The target is bacterial 6-carboxy-5,6,7,8-tetrahydropterin synthase.

Target sequence: MSIVLTQRIEWDMGHRLGDGYLSKCRHAHGHRYVAELSFVAPTLDEFGMVLDFGEIKRLAKGWIDEHIDHAFLVYEKDLPLLNFLRSENNRHFVVNFNTTVENITSWLGPQLQTVIDADKMAKSRRVQLTRVRVYETPNGWAEWVAT

Starting binder sequence: GPTREFIKKLTKEELMAYFDAVLFYVSFSEKYGDRMAKMSDEELLDAFREFVVENASEKDFLEFKNFFKRLIKAFKKRVAQ

Backbone model:
């Protein structure tokens, strides 16, 4: 049985749902997102690891820090929000889906898999990101499983 | 940019208030739509204060009052350039 290594990563991100969903200011705020990333490899390395946690952070958290941490995740069809963010040069990342935790997770899993697969060290070790679980609140999450 | 650096320096609580303030402002702009272009700056500020009072709790407003002030100042500075 292969060992599964899991790394927890956190970031802060603002969002709102598109047409047909309303929230009041007292219930609407940004979220502290938590992702749990699970990795496997065919064998452990010479130090007995699937992948060093420092490398996972550099790759996965590095991408999150560069693109979505401290940013608005904005649906491309939410033009009032998108236009405001652009006009004020507010940090944002544009997506083609309503920003439900289900859609965020379905997008983030493959995105982080691409980041891992592009790294020469992880590739040479055949490290594979197999699962991404994203918590929008401590009690609610969605999970992407690689196939 | 200067907005990105400002955002990165915020505490977690300030960042959440910032997100809420932006969303609140966009909701305000959606309510008024094209009418905003016909309003003076003073009329817009008055309408925005009323919208905040009607749609945010007093606690929410008080908790990020100083943050709102910074946001308005930063916005006016960018518009003046």
């Amino acid at each position: 049985m292969s060992i599964v290594l899991t790394q927890r990563i956190e970031w802060d991100m603002g969002h709102r749902l598109g047409d047909g969903y309303l929230s009041k200011c007292r219930h609407a705020h940004g979220h502290r997102y938590v992702a749990e990333l699970s990795f496997v490899a065919p064998t452990l390395d010479e130090f007995g690891m699937v992948l060093d946690f420092g490398e996972i952070k550099r790759l996965a958290k590095g991408w999150i820090d560069e693109h979505i941490d401290h940013a608005f995740l904005v649906y491309e069809k939410d033009l009032p929000l998108l236009n405001f963010l652009r006009s004020e040069n507010n940090r944002h990342f544009v997506v083609n889906f309503n920003t439900t935790v289900e859609n965020i997770t379905s997008w983030l899993g493959p995105q982080l898999q691409t980041v891992i697969d592009a790294d020469k060290m992880a590739k040479s070790r055949r490290v594979q990101l197999t699962r991404v679980r994203v918590y929008e609140t401590p009690n609610g999450w969605a999970e992407w499983v690689a196939t | 940019g200067p907005t990105r650096e400002f955002i990165k320096k915020l505490t977690k609580e300030e960042l959440m208030a910032y997100f809420d303030a932006v969303l609140f402002y966009v909701s305000f702009s959606e309510k008024y739509g094209d009418r905003m272009a016909k309003m003076s700056d003073e009329e817009l500020l008055d309408a925005f204060r009323e919208f905040v009072v009607e749609n945010a709790s007093e606690k929410d407003f008080l908790e990020f009052k100083n943050f709102f002030k910074r946001l308005i100042k930063a916005f006016k500075k960018r518009v003046a350039q």

Every structure and outcome here is a computed prediction, and none has been confirmed by experiment.

How does D20L rate as a change to the binder? Very harmful, most likely. D20, in the binder's second helix, rests against the target's H29, and with leucine there the mutant cannot be placed on the target with any confidence. This histidine-rich loop may need a polar neighbor, but there are no reliable new contacts to judge by. D20 stays.

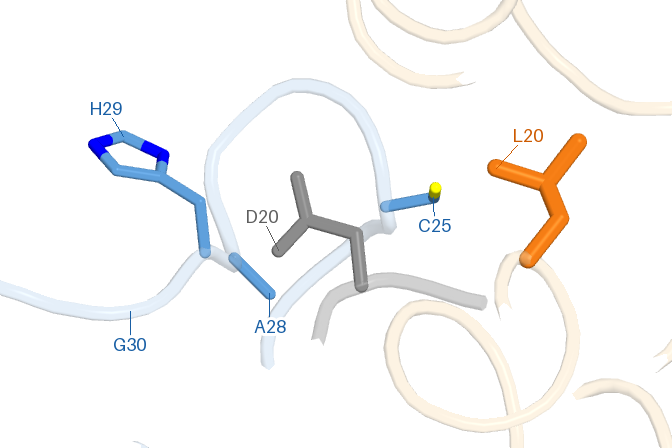
D20L overlaid on the earlier pose near target H29, with the old side chain gray, the new one orange and target residues blue. In every panel, a dashed line is a polar contact in that particular model; the text follows the consensus of the predictions, so the two can differ.

Is the S27D mutant predicted to bind more strongly? Yes, it appears so. The serine in helix 2 only grazes the target's R16, whereas aspartate forms a salt bridge with it, the likely source of the gain. Elsewhere, binder R78 pairs with target E88, and binder F24 leaves target C25. S27D becomes part of the parent sequence, the best design so far, on which each new mutant is built.

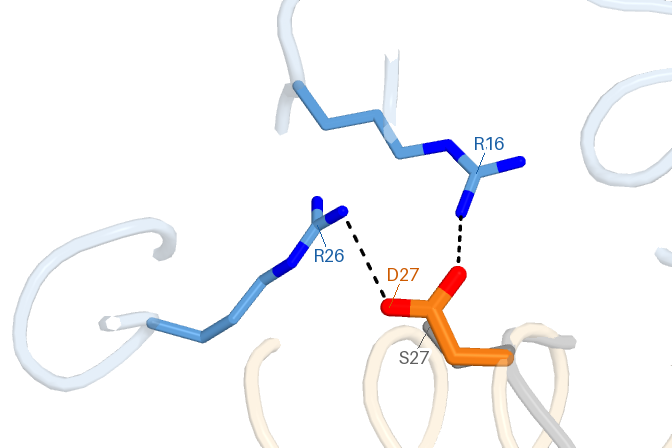
S27D beside target R16 and R26.

Is the binder improved by K12E? The prediction says it is. The lysine in helix 2 puts a positive charge next to the target's R32. Glutamate turns that repulsion into a salt bridge, which seems to outweigh its closeness to the target's negative D12. The swap is kept.

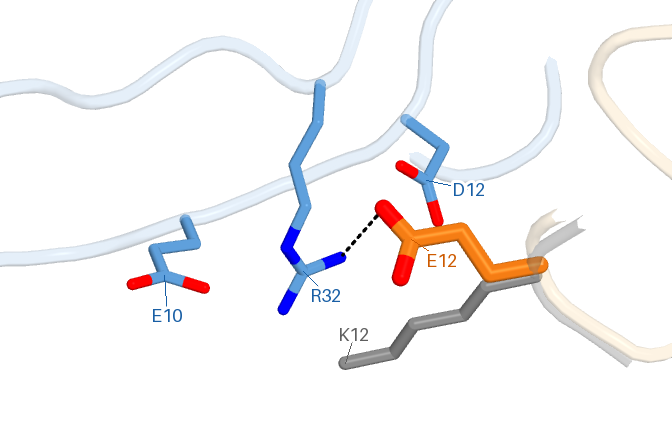
K12E with target E10, D12 and R32.

What does V26L do to predicted affinity? It lowers it. In helix 2, valine nestles against the target's P80, L81 and F84. Leucine keeps P80 and L81 but loses F84, suggesting that this hydrophobic patch suits the shorter, more compact shape. V26 stays.

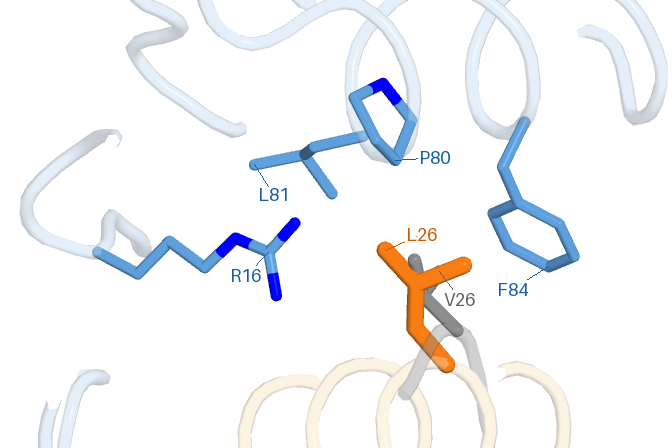
V26L among target R16, P80, L81 and F84.

How should E12D be rated? Neutral, most likely. The shorter aspartate gives up some packing against the target's D12 and R32 but preserves the salt bridge to R32. Charge appears to matter more than length here. The parent sequence retains E12.

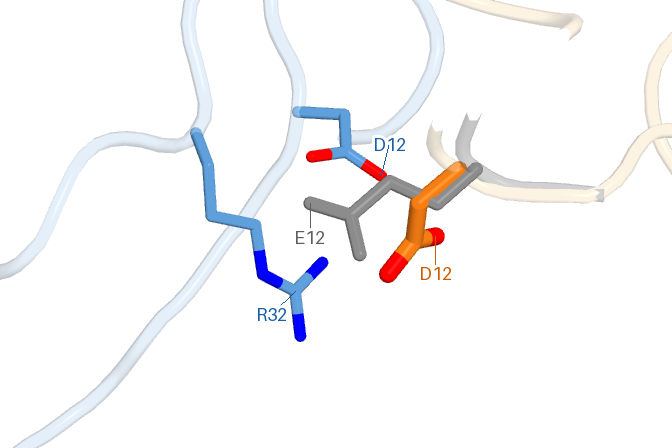
Binder swap E12D next to target D12 and R32.

Is the R78K mutant predicted to bind more strongly? No, it appears comparable. From helix 5, lysine makes the same salt bridge to target E88 as arginine, and its added hydrogen bonds to target S87 bring no evident benefit. Either positive side chain seems to serve, and R78 stays.

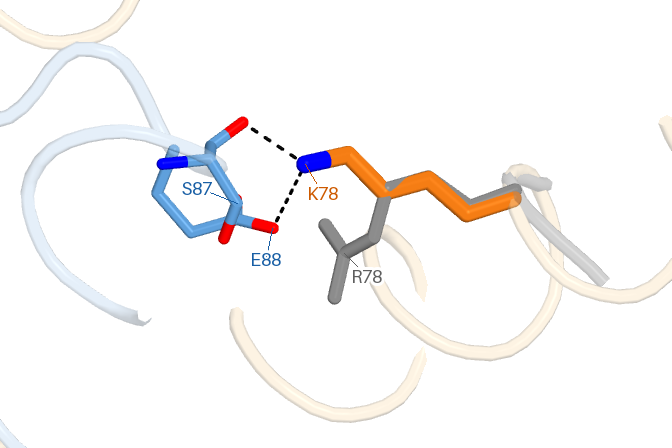
R78K with target S87 and E88.

Is the binder improved by L23R? It appears not, as predicted binding worsens sharply. Leucine, in helix 2, lies against the target's R16, H29, F72 and L81, while arginine contacts only H27 and H29. A positive charge is probably a poor match for a hydrophobic site bordered by another arginine. The swap is dropped.

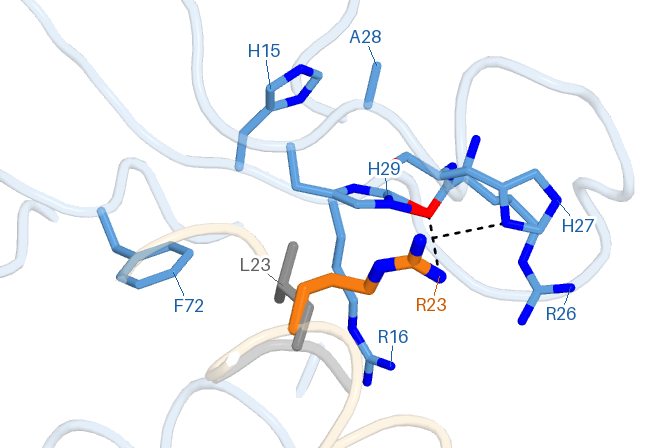
L23R near target R16, H27, H29 and F72.

What does F51I do to computed affinity? It lowers it greatly. Neither side chain at this helix 4 position has a lasting contact with the target, yet the bridge from binder R78 to target E88 disappears. The phenylalanine may support the binder's own fold and so position its helices. F51 stays.

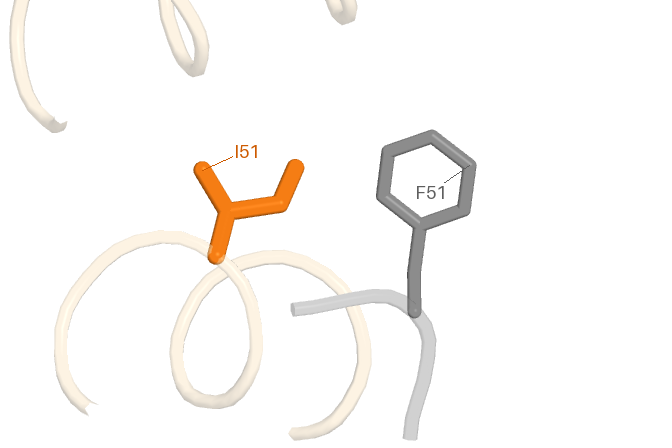
F51I with the old binder overlaid on the new pose and no target residue close enough to draw.

How does E12Y/Y25V/F51V rate? Very harmful, most likely. Tyrosine at 12 still touches target D12 and R32 but cannot form the salt bridge. Valine at 25, in helix 2, loses the tyrosine's contact with target F84, and position 51 again gives up its ring. Contacts around target H70 also rearrange. Any of the swaps could contribute, and none is kept.

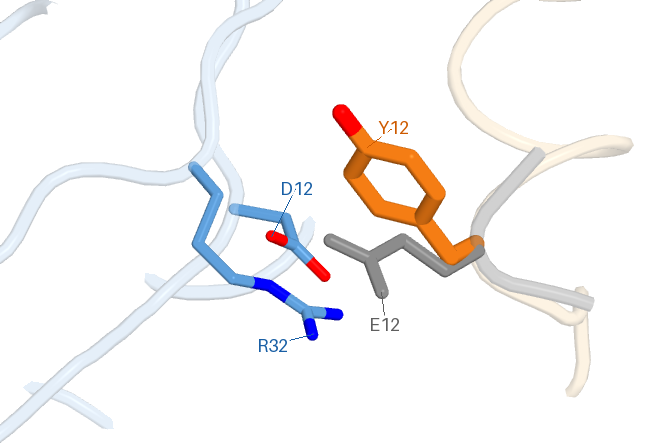
E12Y beside target D12 and R32.

Is the N55S mutant predicted to bind more strongly? No, it looks much the same. Both small polar residues sit in helix 4 without a steady hold on the target. Binder I7 loses contact with target H70, at no apparent cost. N55 stays.

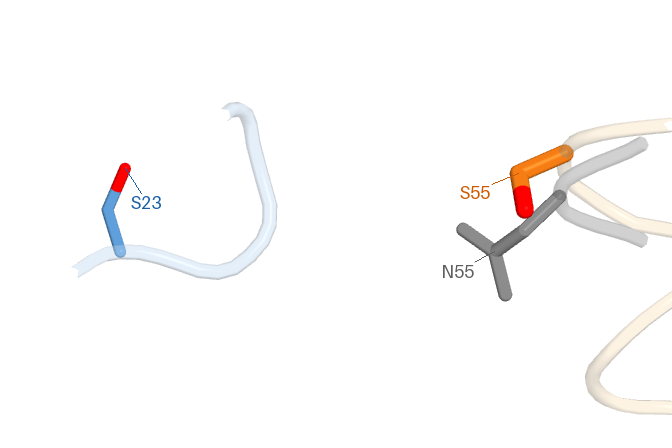
N55S with target S23.

Is the binder improved by F51M? It appears not; modelled binding weakens. Methionine, like phenylalanine, makes no stable target contact, and new contacts from binder R4 to target D65 and binder L23 to target H15 do not explain the decline. It does less harm than isoleucine, perhaps because a flexible chain better fills the ring's place. The parent sequence is unchanged.

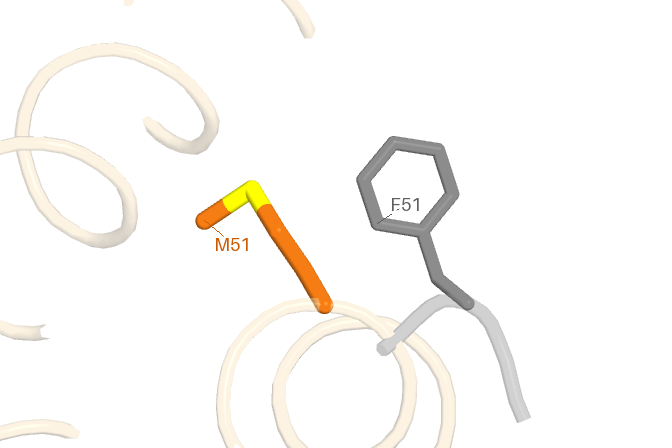
F51M with the old binder overlaid on the new pose and no target residue within drawing range.

What does R4Q/M16H/E30Q do to predicted affinity? It raises it. In helix 1, glutamine at 4 removes a positive charge from beside target R91. In helix 2, histidine at 16 keeps methionine's contacts with target D12 and H31, trades G30 for R32, and adds a hydrogen bond to D12. Q30 rests on target P80 just as E30 did. Less repulsion and the new bond are both plausible reasons, but no swap can be credited alone. All three enter the parent sequence.

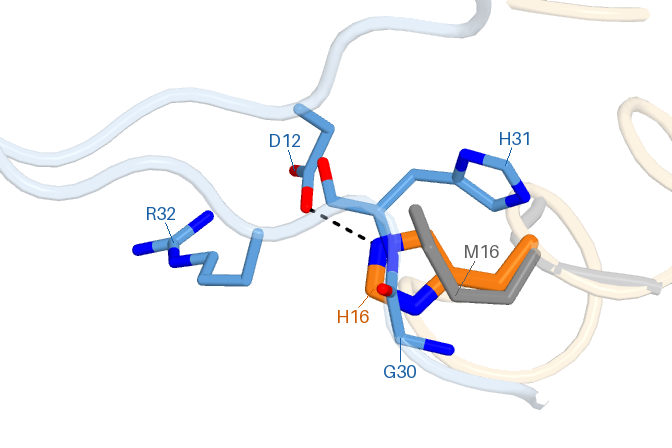
M16H among target D12, G30, H31 and R32.

How should R78Y be rated? Very harmful, most likely. Uncharged tyrosine loses the salt bridge to target E88 and finds no lasting contact to replace it. Since lysine was tolerated, the positive charge seems to be what counts. R78 stays.

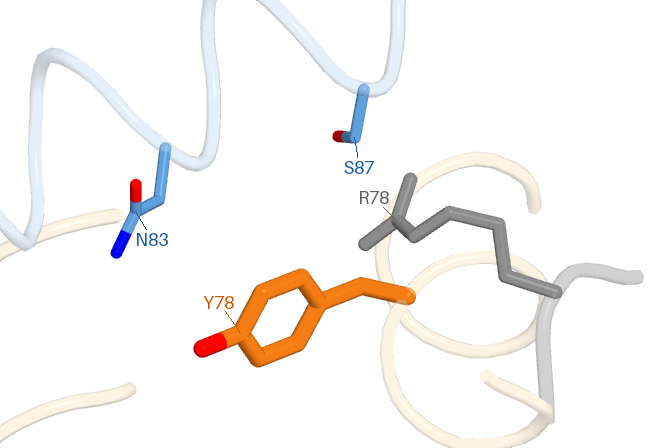
R78Y near target N83 and S87, with the old binder overlaid on the new pose.

Is the E12Q/L23Y/D60N mutant predicted to bind more strongly? No, it appears far weaker. Q12 exchanges the salt bridge to target R32 for a hydrogen bond to target D12. Y23 keeps leucine's partners and also reaches target G14 and H15, while position 60, in helix 5, remains off the interface. Binder T3 loses its contacts with target E88 and N90. The missing charge or the bulkier ring could be responsible, but their effects cannot be separated. None of the swaps is kept.

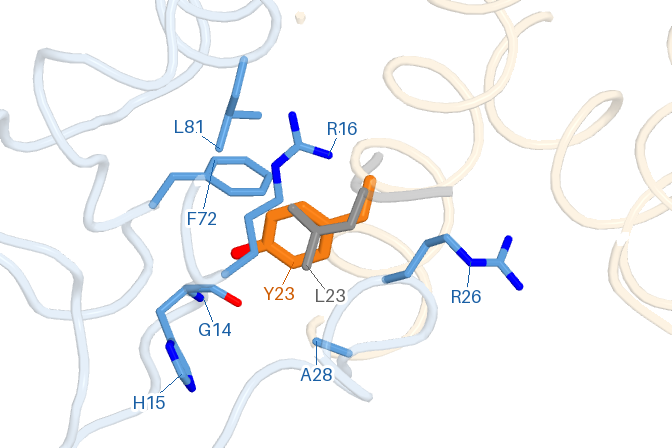
L23Y among target G14, H15, R16, F72 and L81.

Is the binder improved by Y18F/F19L/R78V? It appears not, and the predicted loss is large. In helix 2, F18 lacks the hydroxyl that bonded to target N90. The ring of F19 spanned target D12, M13, G14, H31, H70, A71 and F72, whereas leucine reaches just G30 and F72. V78 forfeits the bridge to target E88. Each loss could matter, and the mutant is set aside.

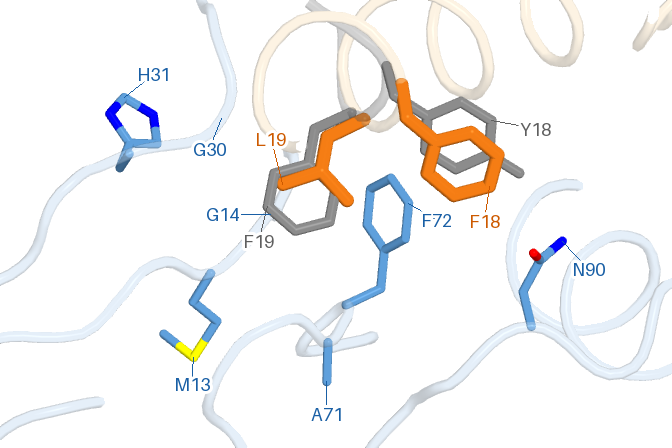
F19L and Y18F with target residues including M13, G14, F72 and N90.

What does H16R do to computed affinity? It lowers it. Histidine hydrogen-bonds to target D12 and sits against D12, H31 and R32, but arginine retains only H31. It may be too long for the site, or repelled by target R32. H16 stays.

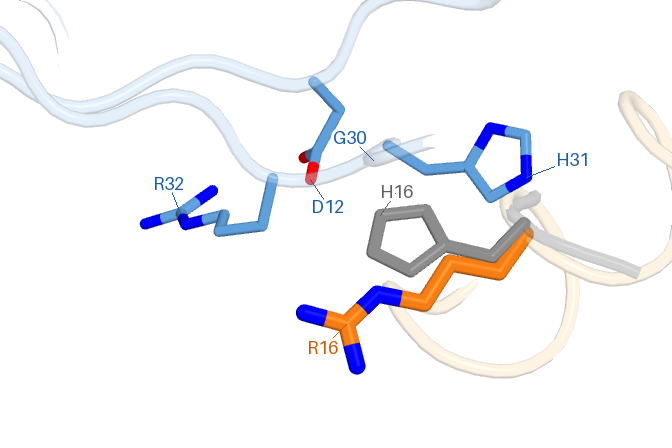
Binder swap H16R near target D12, G30, H31 and R32.

How does A56P rate? Very harmful, most likely. This binder loop position has no steady target contact with either residue. Even so, the bridges from binder E12 to target R32 and from binder R78 to target E88 both vanish, despite a few new contacts elsewhere. Proline restricts the backbone and may shift the neighboring helices. A56 stays.

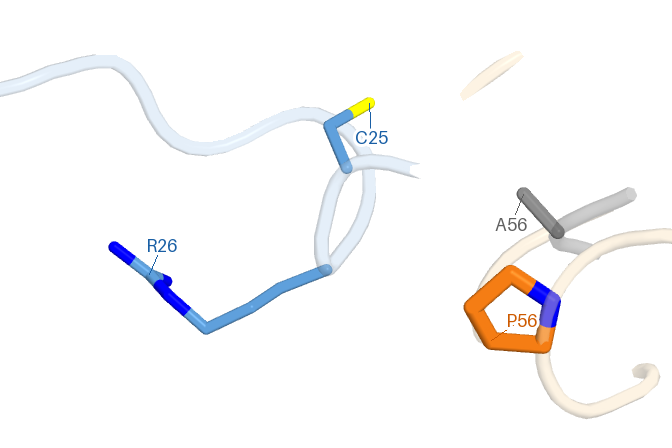
A56P with target C25 and R26.

Is the H16M/V22I/Q30E mutant predicted to bind more strongly? No, it appears weaker. Methionine at 16 regains target G30 but loses R32 and the hydrogen bond to D12. Isoleucine at 22, in helix 2, adds target L85 to valine's F72 and F84, and E30 stays against target P80. The result fits a preference for histidine at 16, though the accompanying swaps leave that uncertain. None is kept.

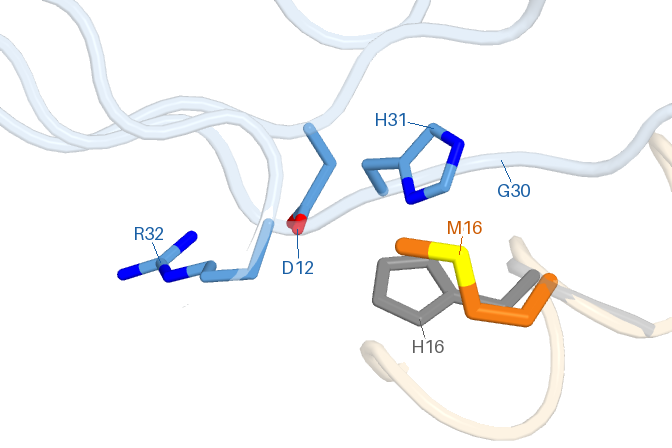
H16M beside target D12, G30, H31 and R32.

The best design overall carries R4Q/K12E/M16H/S27D/E30Q. It is predicted to bind far better than the starting binder, with a confidently modelled interface.

Final binder sequence: GPTQEFIKKLTEEELHAYFDAVLFYVDFSQKYGDRMAKMSDEELLDAFREFVVENASEKDFLEFKNFFKRLIKAFKKRVAQ

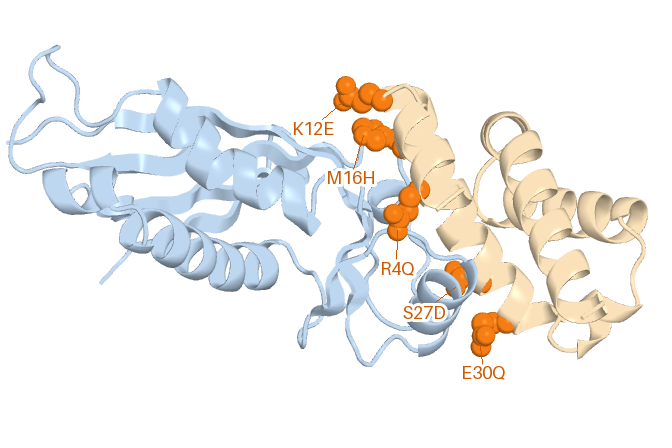
The final complex, with the target pale blue, the binder pale orange and the side chains changed from the start as orange spheres.

What does this target want from a binder? The predictions favor a hydrophobic face on helix 2. The binder's F19 spreads across target residues 12 to 14 and 70 to 72, while its V22, L23, Y25 and V26 together cover target F72, P80, L81 and F84. Leucine is preferred to arginine at 23, and valine to leucine at 26.

Around that face they favor matched charges: glutamate or aspartate at binder position 12 for target R32, aspartate at 27 for target R16, and arginine or lysine at 78 for target E88. The binder's H16, Y18 and D20 add hydrogen bonds to target D12, N90 and H31, respectively, and neutral glutamines at 4 and 30 are supported only in combination with H16.

The predictions argue against positive side chains at binder positions 12, 16 and 23, leucine at 20 and an uncharged residue at 78. Away from the interface, they favor keeping F51 and avoiding proline at 56, probably because the binder must hold its shape to present these contacts.